# Nanobody substitutions against an alphaproteobacterial nuclease domain-containing protein

The target, a nuclease domain-containing protein from Alphaproteobacteria: MNAFFKTPMFVSKKLRDFAKGQDCQMRSEWCNGNSETTVLCHSRRRTGTGMAQKPHDFWGYHGCSSCHAHEDKIEDRELFDAVRRTQWAVYQHFGTLTP

The starting nanobody, numbered sequentially along the chain: QVQLQESGGGLVQAGGSLRLSCAASGNTFDIYNMGWYRQAPGKEREFVAGISKRGITNYADSVKGRFTISRDNAKNTVYLQMNSLKPEDTAVYYCAVMARDPSVYSDDYRYWGQGTQVTVSS

Predicted structure:
């Protein structure tokens, strides 16, 4: 008999620590340009998580305090671009990319 | 491509005021942030102030209450009013803009001016 369980949340201190001081990747009309305010931000939109469950850290984005505070005004395409750019920065910092 | 021209730097006594200006030209259709950074000799460039397209301002703690950033979106120009200047404000001040161009997938989105010297004598 298989036990039912939730998919484990991927939580990474390395990803959260790396986000501090990085350029904001949301680049919205509200962007404050201050990398000192950047943290790993999470959005529940289209990240495969429920209302009460935080998304995996690898779906986060590097967001300045202002972009994060105005996330409800960000279009889905802009959120996707922020996550995409953030994942690229993460891979460049932590991993080796080969063809 | 965005070109930036700073002006307004100079020599001023402590307690005095200066106003810096920076005009952006070229491909300026989606400048979402404009701001100022500074670099003193032997130190890393540091953030001073920024202003979003929507007018949200942010300041480094060291300048809050003394500096005011503003922008004129019609002229693509950002200003930094610097009051109550201190000798520790002495630095080269750089204008910076952040512009988005959906047709360009380059990671280059931040553009710098050439810098203007601000010297505050005691």
């Amino acid at each position: 008999m298989n036990a039912f369980f939730k998919t484990p949340m991927f939580v990474s201190k390395k990803l959260r620590d790396f986000a501090k001081g990085q350029d904001c990747q949301m680049r919205s009309e509200w962007c404050n340009g201050n990398s000192e305010t950047t943290v790993l931000c999470h959005s529940r939109r289209r990240t495969g998580t429920g209302m009460a469950q935080k998304p995996h850290d690898f779906w986060g984005y590097h967001g300045c305090s202002s972009c994060h505070a105005h996330e409800d005004k960000i279009e889905d395409r802009e959120l996707f671009d922020a996550v995409r750019r953030t994942q690229w920065a993460v891979y460049q910092h932590f991993g080796t990319l080969t063809p | 491509q965005v070109q930036l021209q700073e002006s307004g730097g100079g020599l001023v006594q402590a307690g005095g005021s200066l106003r810096l200006s920076c005009a952006a030209s070229g491909n300026t259709f989606d400048i979402y942030n404009m701001g100022w950074y500074r670099q003193a000799p032997g130190k890393e460039r540091e953030f001073v102030a920024g202003i979003s397209k929507r007018g949200i301002t942010n300041y480094a703690d060291s300048v809050k209450g003394r500096f005011t950033i503003s922008r004129d979106n019609a002229k693509n120009t950002v200003y930094l009013q610097m009051n109550s200047l201190k000798p520790e404000d002495t630095a080269v001040y750089y204008c910076a803009v952040m512009a988005r161009d959906p047709s360009v997938y380059s990671d280059d989105y931040r553009y710098w001016g050439q810098g203007t010297q601000v010297t505050v004598s005691s």

All structures and effects on binding here are computed predictions, not measurements.

## p.Asn33Val/p.Tyr109Glu

Problem: Is binding gained or reduced with p.Asn33Val/p.Tyr109Glu?

Solution: Sharply reduced, as predicted. Originally, CDR1 Asn33 hydrogen-bonds to the backbone of target Cys31 and Asn32, while CDR3 Tyr109 hydrogen-bonds to target Asp23 and rests against Arg27. The variant has no reliable pose, perhaps because glutamate brings negative charge near Asp23. The starting nanobody remains the working design.

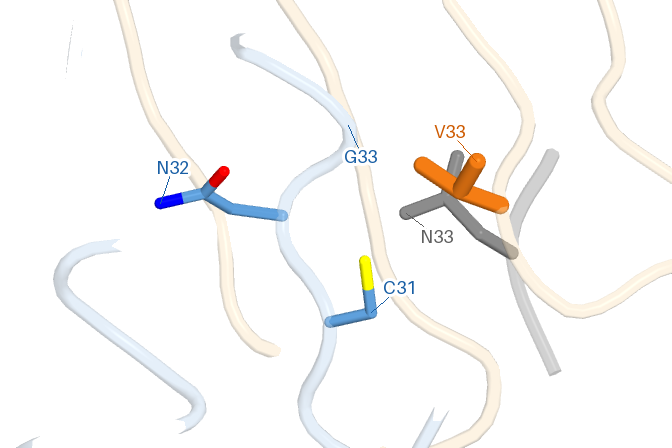
p.Asn33Val beside target Cys31, Asn32 and Gly33, with the old side chain gray, the new one orange and target residues blue. Here and below, any dashes link polar atoms that lie close in one sampled model; the text counts only contacts that most of the models share.

## p.Arg54Pro/p.Tyr109Trp

Problem: With p.Arg54Pro/p.Tyr109Trp, is binding tightened or loosened?

Solution: Seemingly neither, in the model. In CDR2, Pro54 still touches target Glu29 but lacks arginine's salt bridge and backbone hydrogen bond to it, and the Trp30 contact. Trp109 keeps only target Arg27. A new backbone hydrogen bond from binder Asp107 to Arg27 may compensate. Neither substitution is kept.

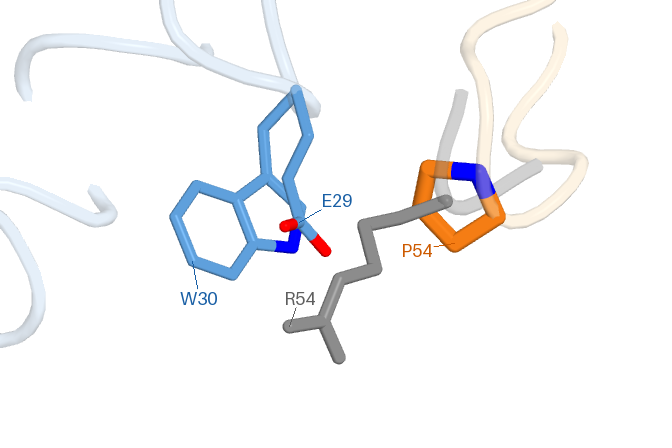
p.Arg54Pro beside target Glu29 and Trp30.

## p.Asn33Phe/p.Lys53Arg/p.Tyr109Gly

Problem: Sort p.Asn33Phe/p.Lys53Arg/p.Tyr109Gly into one of three bins: stronger binder, weaker binder or no change.

Solution: Weaker predicted binder. Phe33 trades hydrogen bonds for packing against target Asn32 and Gly33, and CDR2 Arg53 meets target Glu29 just as lysine does. Gly109 gives up tyrosine's contacts, a plausible cost. The working design stands.

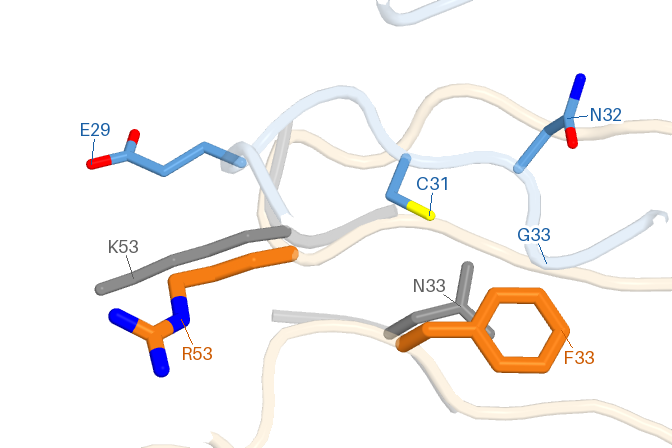
p.Asn33Phe/p.Lys53Arg beside target Glu29, Cys31, Asn32 and Gly33.

## p.Arg54Tyr/p.Ile56Asp

Problem: Is p.Arg54Tyr/p.Ile56Asp deleterious to binding?

Solution: Yes, it is predicted to be severely deleterious. CDR2 Arg54 and Ile56 both lie against target Trp30, and the variant finds no convincing pose. Since proline is tolerated at 54 in another combination, suspicion falls on the charged aspartate beside Trp30's ring. Both are discarded.

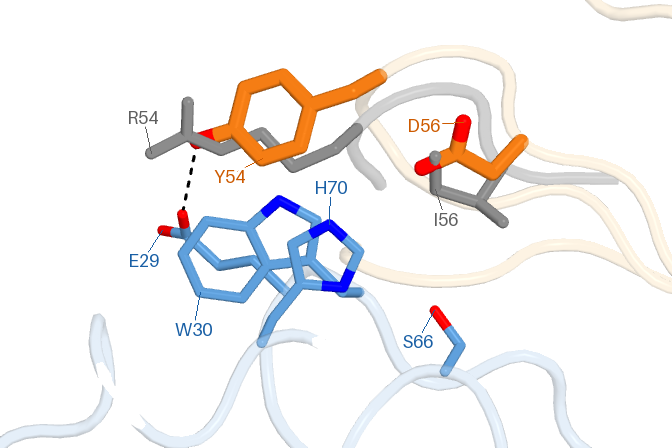
p.Arg54Tyr/p.Ile56Asp beside target Glu29, Trp30, Ser66 and His70.

## p.Thr57Pro/p.Asn58Ser

Problem: How does p.Thr57Pro/p.Asn58Ser alter recognition of the target?

Solution: Predicted recognition improves. In CDR2, Ser58 preserves asparagine's contact with target Asn32 and hydrogen bond to Asn34, while neither residue at 57 makes lasting contact. Binder Tyr37 loses a hydrogen bond, so contacts do not explain the gain; proline may stiffen the binder's backbone. Both substitutions enter the working design.

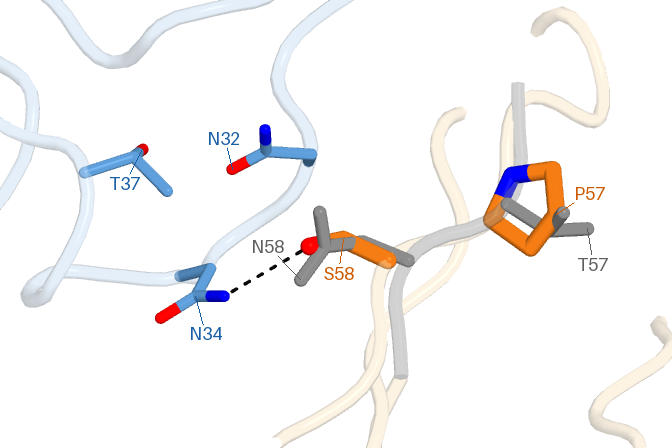
p.Thr57Pro/p.Asn58Ser beside target Asn32, Asn34 and Thr37.

## p.Asn33Val/p.Met98Lys/p.Asp108Pro

Problem: Is binding gained or reduced with p.Asn33Val/p.Met98Lys/p.Asp108Pro?

Solution: Gained, by prediction. Val33 swaps hydrogen bonds for packing against target Asn32 and Gly33. In CDR3, position 98 leaves target Gly33 as lysine forms a salt bridge with Asp23, and Pro108 takes over from Tyr109 against target Arg27. Binder Val104 also reaches helical target residues Asp81 and Arg85. Charge pairing and broader contact may both help. All three are carried forward.

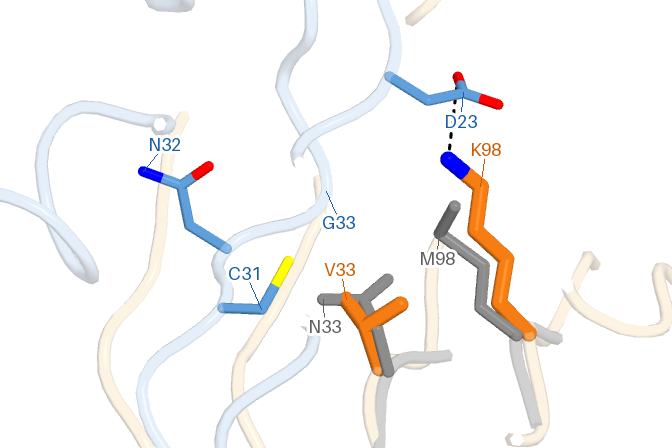
p.Asn33Val/p.Met98Lys beside target Asp23, Cys31, Asn32 and Gly33.

## p.Ser52Arg/p.Tyr105Ile

Problem: With p.Ser52Arg/p.Tyr105Ile, is binding tightened or loosened?

Solution: Greatly loosened, by the look of the model, which offers no dependable pose. CDR2 Ser52 nestles against target Trp30 and Cys31, where arginine probably cannot fit. Isoleucine also removes the CDR3 Tyr105 ring from target Arg84 and Trp88. Neither is adopted.

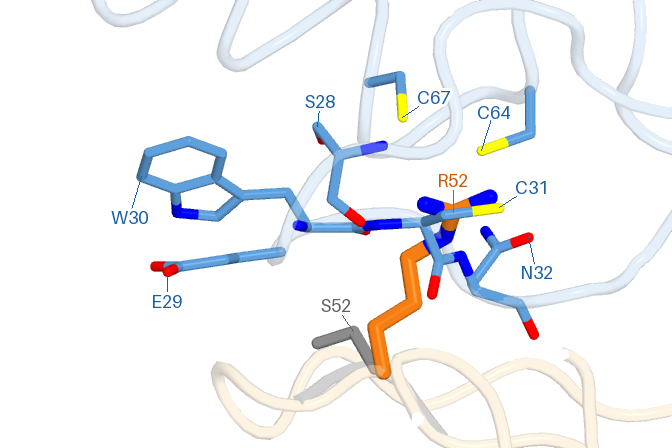
p.Ser52Arg, laid onto the earlier design's pose, beside target Glu29, Trp30, Cys31 and Asn32.

## p.Arg54Ser/p.Ser58His

Problem: Does p.Arg54Ser/p.Ser58His make a stronger binder, a weaker binder or no change?

Solution: A much weaker predicted binder. Ser54 hydrogen-bonds to target Glu29's backbone but forfeits the salt bridge and the Trp30 contact. His58 retains serine's contacts and adds target Thr37, while binder Val104 loses its hydrogen bond to target Arg85. These changes only partly explain so large a drop. The working design stands.

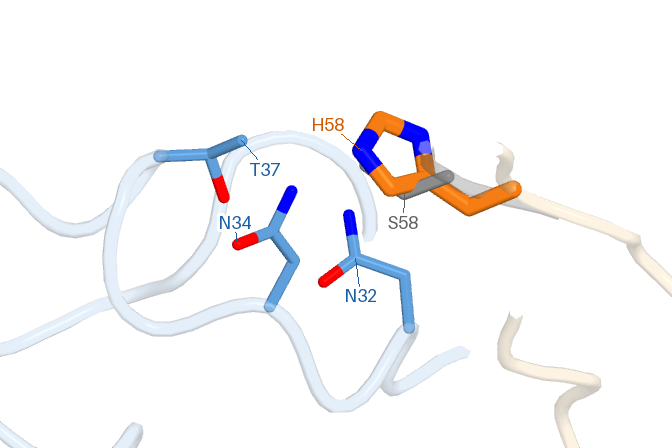
p.Ser58His beside target Asn32, Asn34 and Thr37.

## p.Val33His/p.Arg54Met/p.Pro108Asp

Problem: Is p.Val33His/p.Arg54Met/p.Pro108Asp deleterious to binding?

Solution: Yes, strongly so in the prediction, and no credible pose emerges. The substitutions disturb all three binder loops: Val33 against target Asn32 and Gly33, Arg54 against Glu29 and Trp30, and Pro108 against Arg27. No single cause can be isolated, and none is kept.

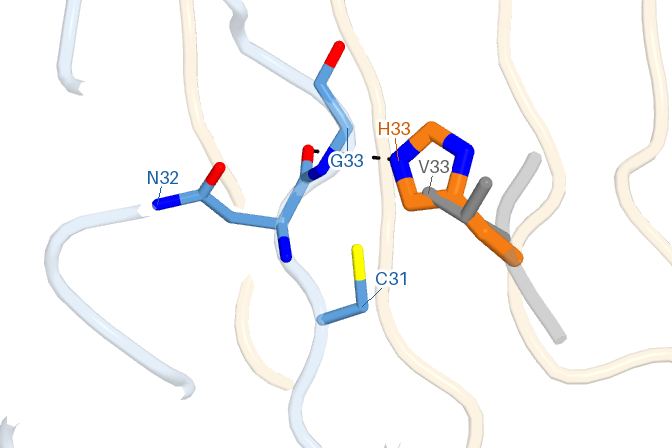
p.Val33His beside target Cys31, Asn32 and Gly33.

## p.Ser52Thr/p.Ser106Arg

Problem: How does p.Ser52Thr/p.Ser106Arg alter recognition?

Solution: Predicted recognition worsens greatly, leaving no trustworthy pose. Threonine's extra methyl may crowd target Trp30 and Cys31. CDR3 Ser106 makes a backbone hydrogen bond with target Arg27, which an arginine could repel. Both are dropped.

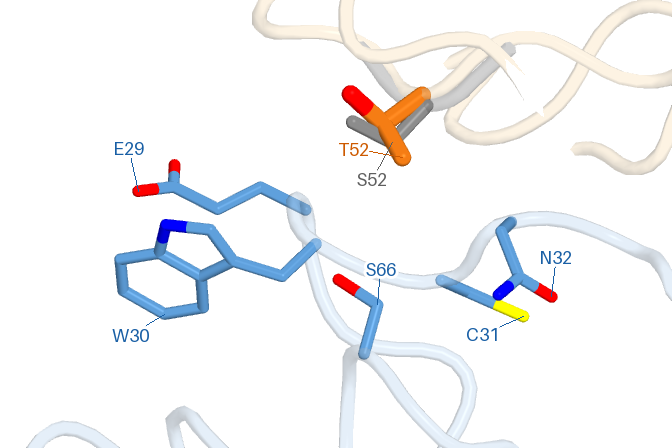
p.Ser52Thr beside target Glu29, Trp30, Cys31 and Asn32.

## p.Ser52Ala/p.Asp101Thr

Problem: Is binding gained or reduced with p.Ser52Ala/p.Asp101Thr?

Solution: A gain is predicted. Ala52 loses serine's hydrogen bond to target Glu29's backbone but stays against Trp30 and Cys31, suggesting that small size matters more than the hydroxyl. CDR3 Thr101 grazes target Arg27, where aspartate has no lasting contact. Either could contribute, and both join the working design.

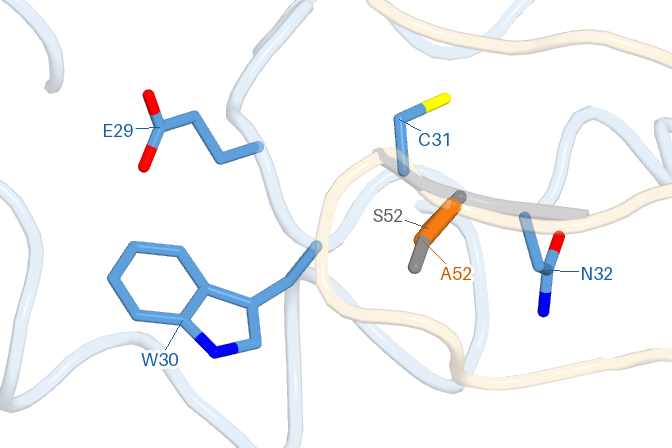
p.Ser52Ala beside target Glu29, Trp30, Cys31 and Asn32.

## p.Val33Asp/p.Ile56Trp/p.Val104Gln

Problem: With p.Val33Asp/p.Ile56Trp/p.Val104Gln, is binding tightened or loosened?

Solution: Markedly loosened, in the model. Asp33 adds contact with target Cys31 and Gly33, but Trp56 loses target Trp30, and Gln104 loses Asp81, Arg84 and Arg85. Giving up both packing sites probably outweighs the additions. The working design stands.

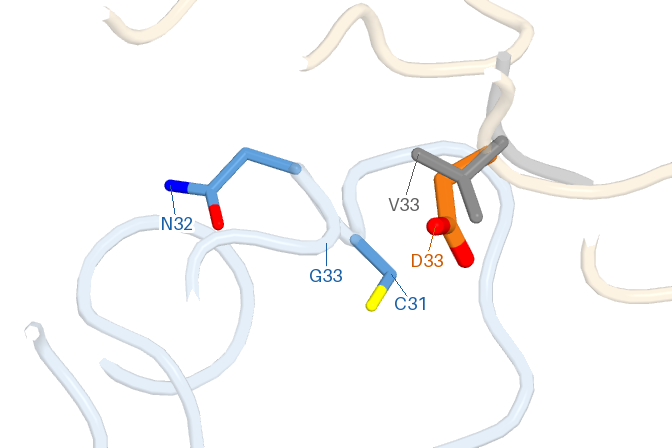
p.Val33Asp beside target Cys31, Asn32 and Gly33.

## p.Tyr32Gln/p.Val33Ile/p.Gly50Asn

Problem: Sort p.Tyr32Gln/p.Val33Ile/p.Gly50Asn: stronger binder, weaker binder or no change?

Solution: Far weaker, as computed. CDR1 Tyr32 lies against target Arg27 and Cys31, whereas glutamine only brushes Arg27 and Ser28. Position 33 shifts from target Asn32 to Cys31. CDR2 Asn50 hydrogen-bonds to target Asn32's backbone, which glycine merely skims, but may crowd that loop: binder Phe47 and Ser58 lose packing there. Binder Arg110 also loses its salt bridge to target Asp23. None is retained.

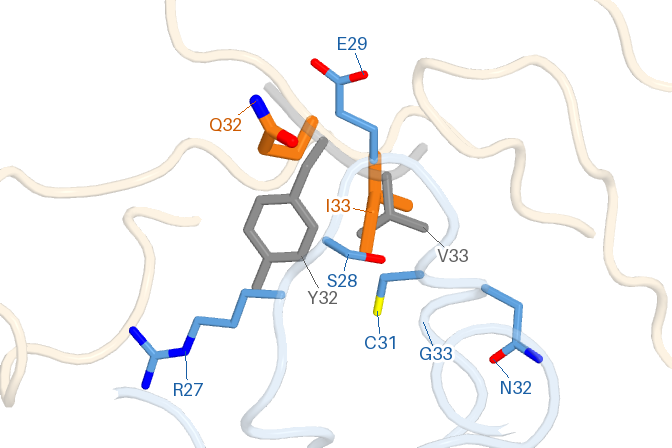
p.Tyr32Gln/p.Val33Ile beside target Arg27, Ser28, Cys31 and Asn32.

## p.Gly50Tyr/p.Ile56Phe

Problem: Is p.Gly50Tyr/p.Ile56Phe deleterious to binding?

Solution: Yes, a large loss is predicted. Phe56 keeps target Trp30 and adds His70, and Tyr50 meets target Gly33. However, binder Val33, Phe47 and Ser58 all lose packing along target Asn32 to Asn34, again suggesting that a side chain at 50 obstructs this loop. Both are set aside.

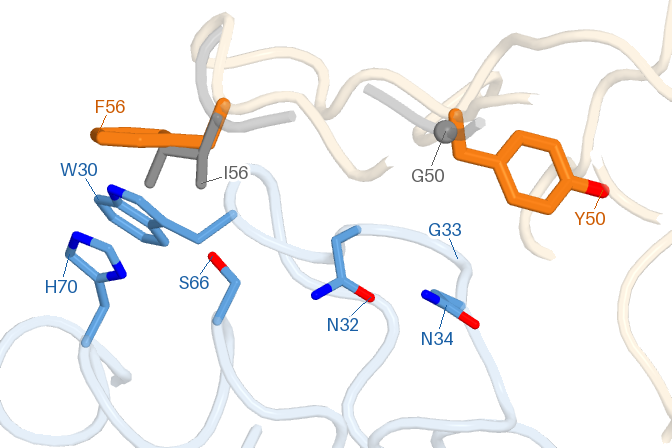
p.Gly50Tyr/p.Ile56Phe beside target Trp30, Asn32, Gly33, Asn34 and His70.

## p.Ile56Leu/p.Arg110Lys

Problem: How does p.Ile56Leu/p.Arg110Lys alter recognition?

Solution: Modelled recognition worsens. CDR3 Lys110 preserves the salt bridge to target Asp23, but Leu56 leaves target Trp30 and only skims Asn32. Isoleucine's branching may suit the ring better. The working design stands.

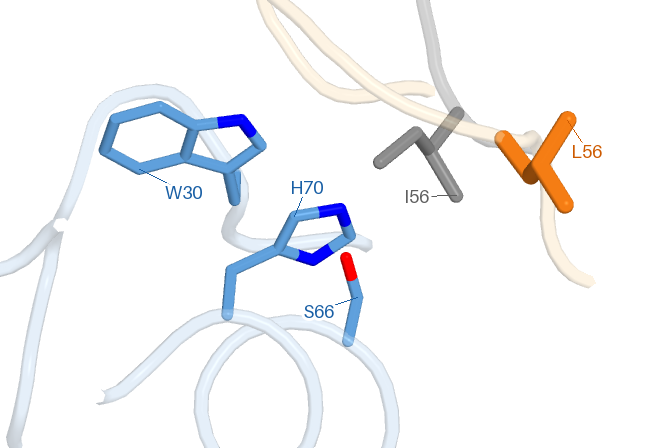
p.Ile56Leu beside target Trp30, Ser66 and His70.

## p.Arg54Ser/p.Ser58His/p.Asp107Gly

Problem: Is binding gained or reduced with p.Arg54Ser/p.Ser58His/p.Asp107Gly?

Solution: Heavily reduced, by prediction. Ser54 again loses the salt bridge to target Glu29 and the Trp30 contact, His58 loses target Asn34, and CDR3 Gly107, like aspartate, only grazes target Arg27. The pose shifts, and binder Val104 leaves target Asp81, Arg84 and Arg85. The Ser54/His58 pair fares badly in both its designs, making it the likely cause. None is kept.

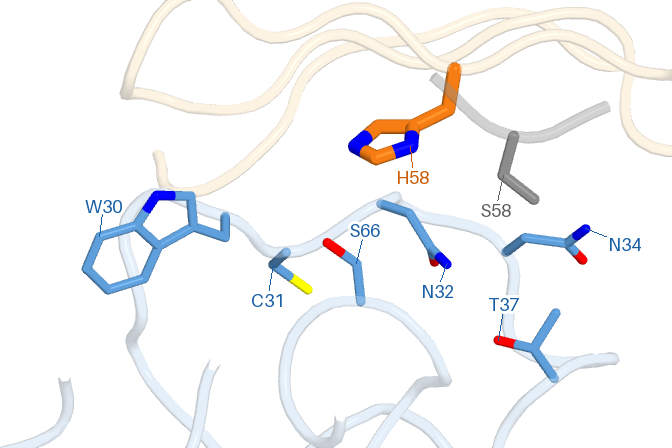
p.Ser58His beside target Trp30, Asn32, Asn34 and Thr37.

## p.Asn33Val/p.Ser52Ala/p.Thr57Pro/p.Asn58Ser/p.Met98Lys/p.Asp101Thr/p.Asp108Pro

The best design overall carries these substitutions and is predicted to bind far better than the starting nanobody, with a confidently modelled interface.

Its sequence: QVQLQESGGGLVQAGGSLRLSCAASGNTFDIYVMGWYRQAPGKEREFVAGIAKRGIPSYADSVKGRFTISRDNAKNTVYLQMNSLKPEDTAVYYCAVKARTPSVYSDPYRYWGQGTQVTVSS

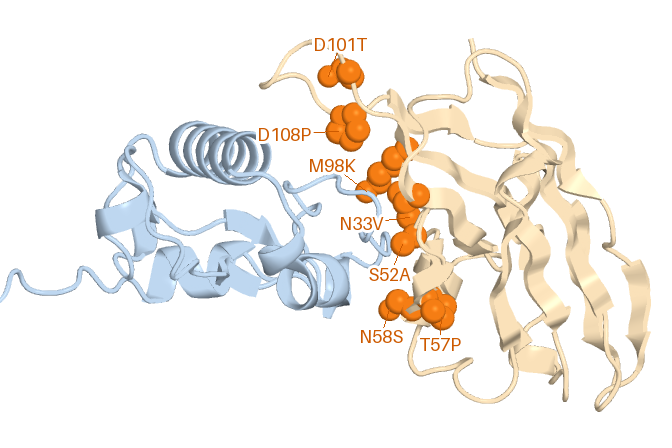
The whole final complex, with the target pale blue, the binder pale orange and side chains that differ from the start as orange spheres.

## What this target wants from a binder

The predictions favor a close fit around the target loop from Arg27 to Asn34. On the binder, that means small residues at 50, 52 and 58 (glycine, alanine and serine), compact hydrophobic Val33, and aromatic Tyr32 and Phe47. Ile56 covers target Trp30, while binder Lys53 and Arg54 hydrogen-bond to Glu29 through the backbone. Arg54 adds a salt bridge, though the proline variant suggests it is not indispensable.

In CDR3, they favor positive Lys98 and Arg110 facing target Asp23, Pro108 against target Arg27, and Val104 and aromatic Tyr105 against the helical surface from target Asp81 to Trp88.

They disfavor larger side chains at binder positions 50 and 52, replacing Ile56, the Ser54/His58 pair, and probably an acid near target Asp23. Because every design changes several residues together, these single-position preferences remain inferences.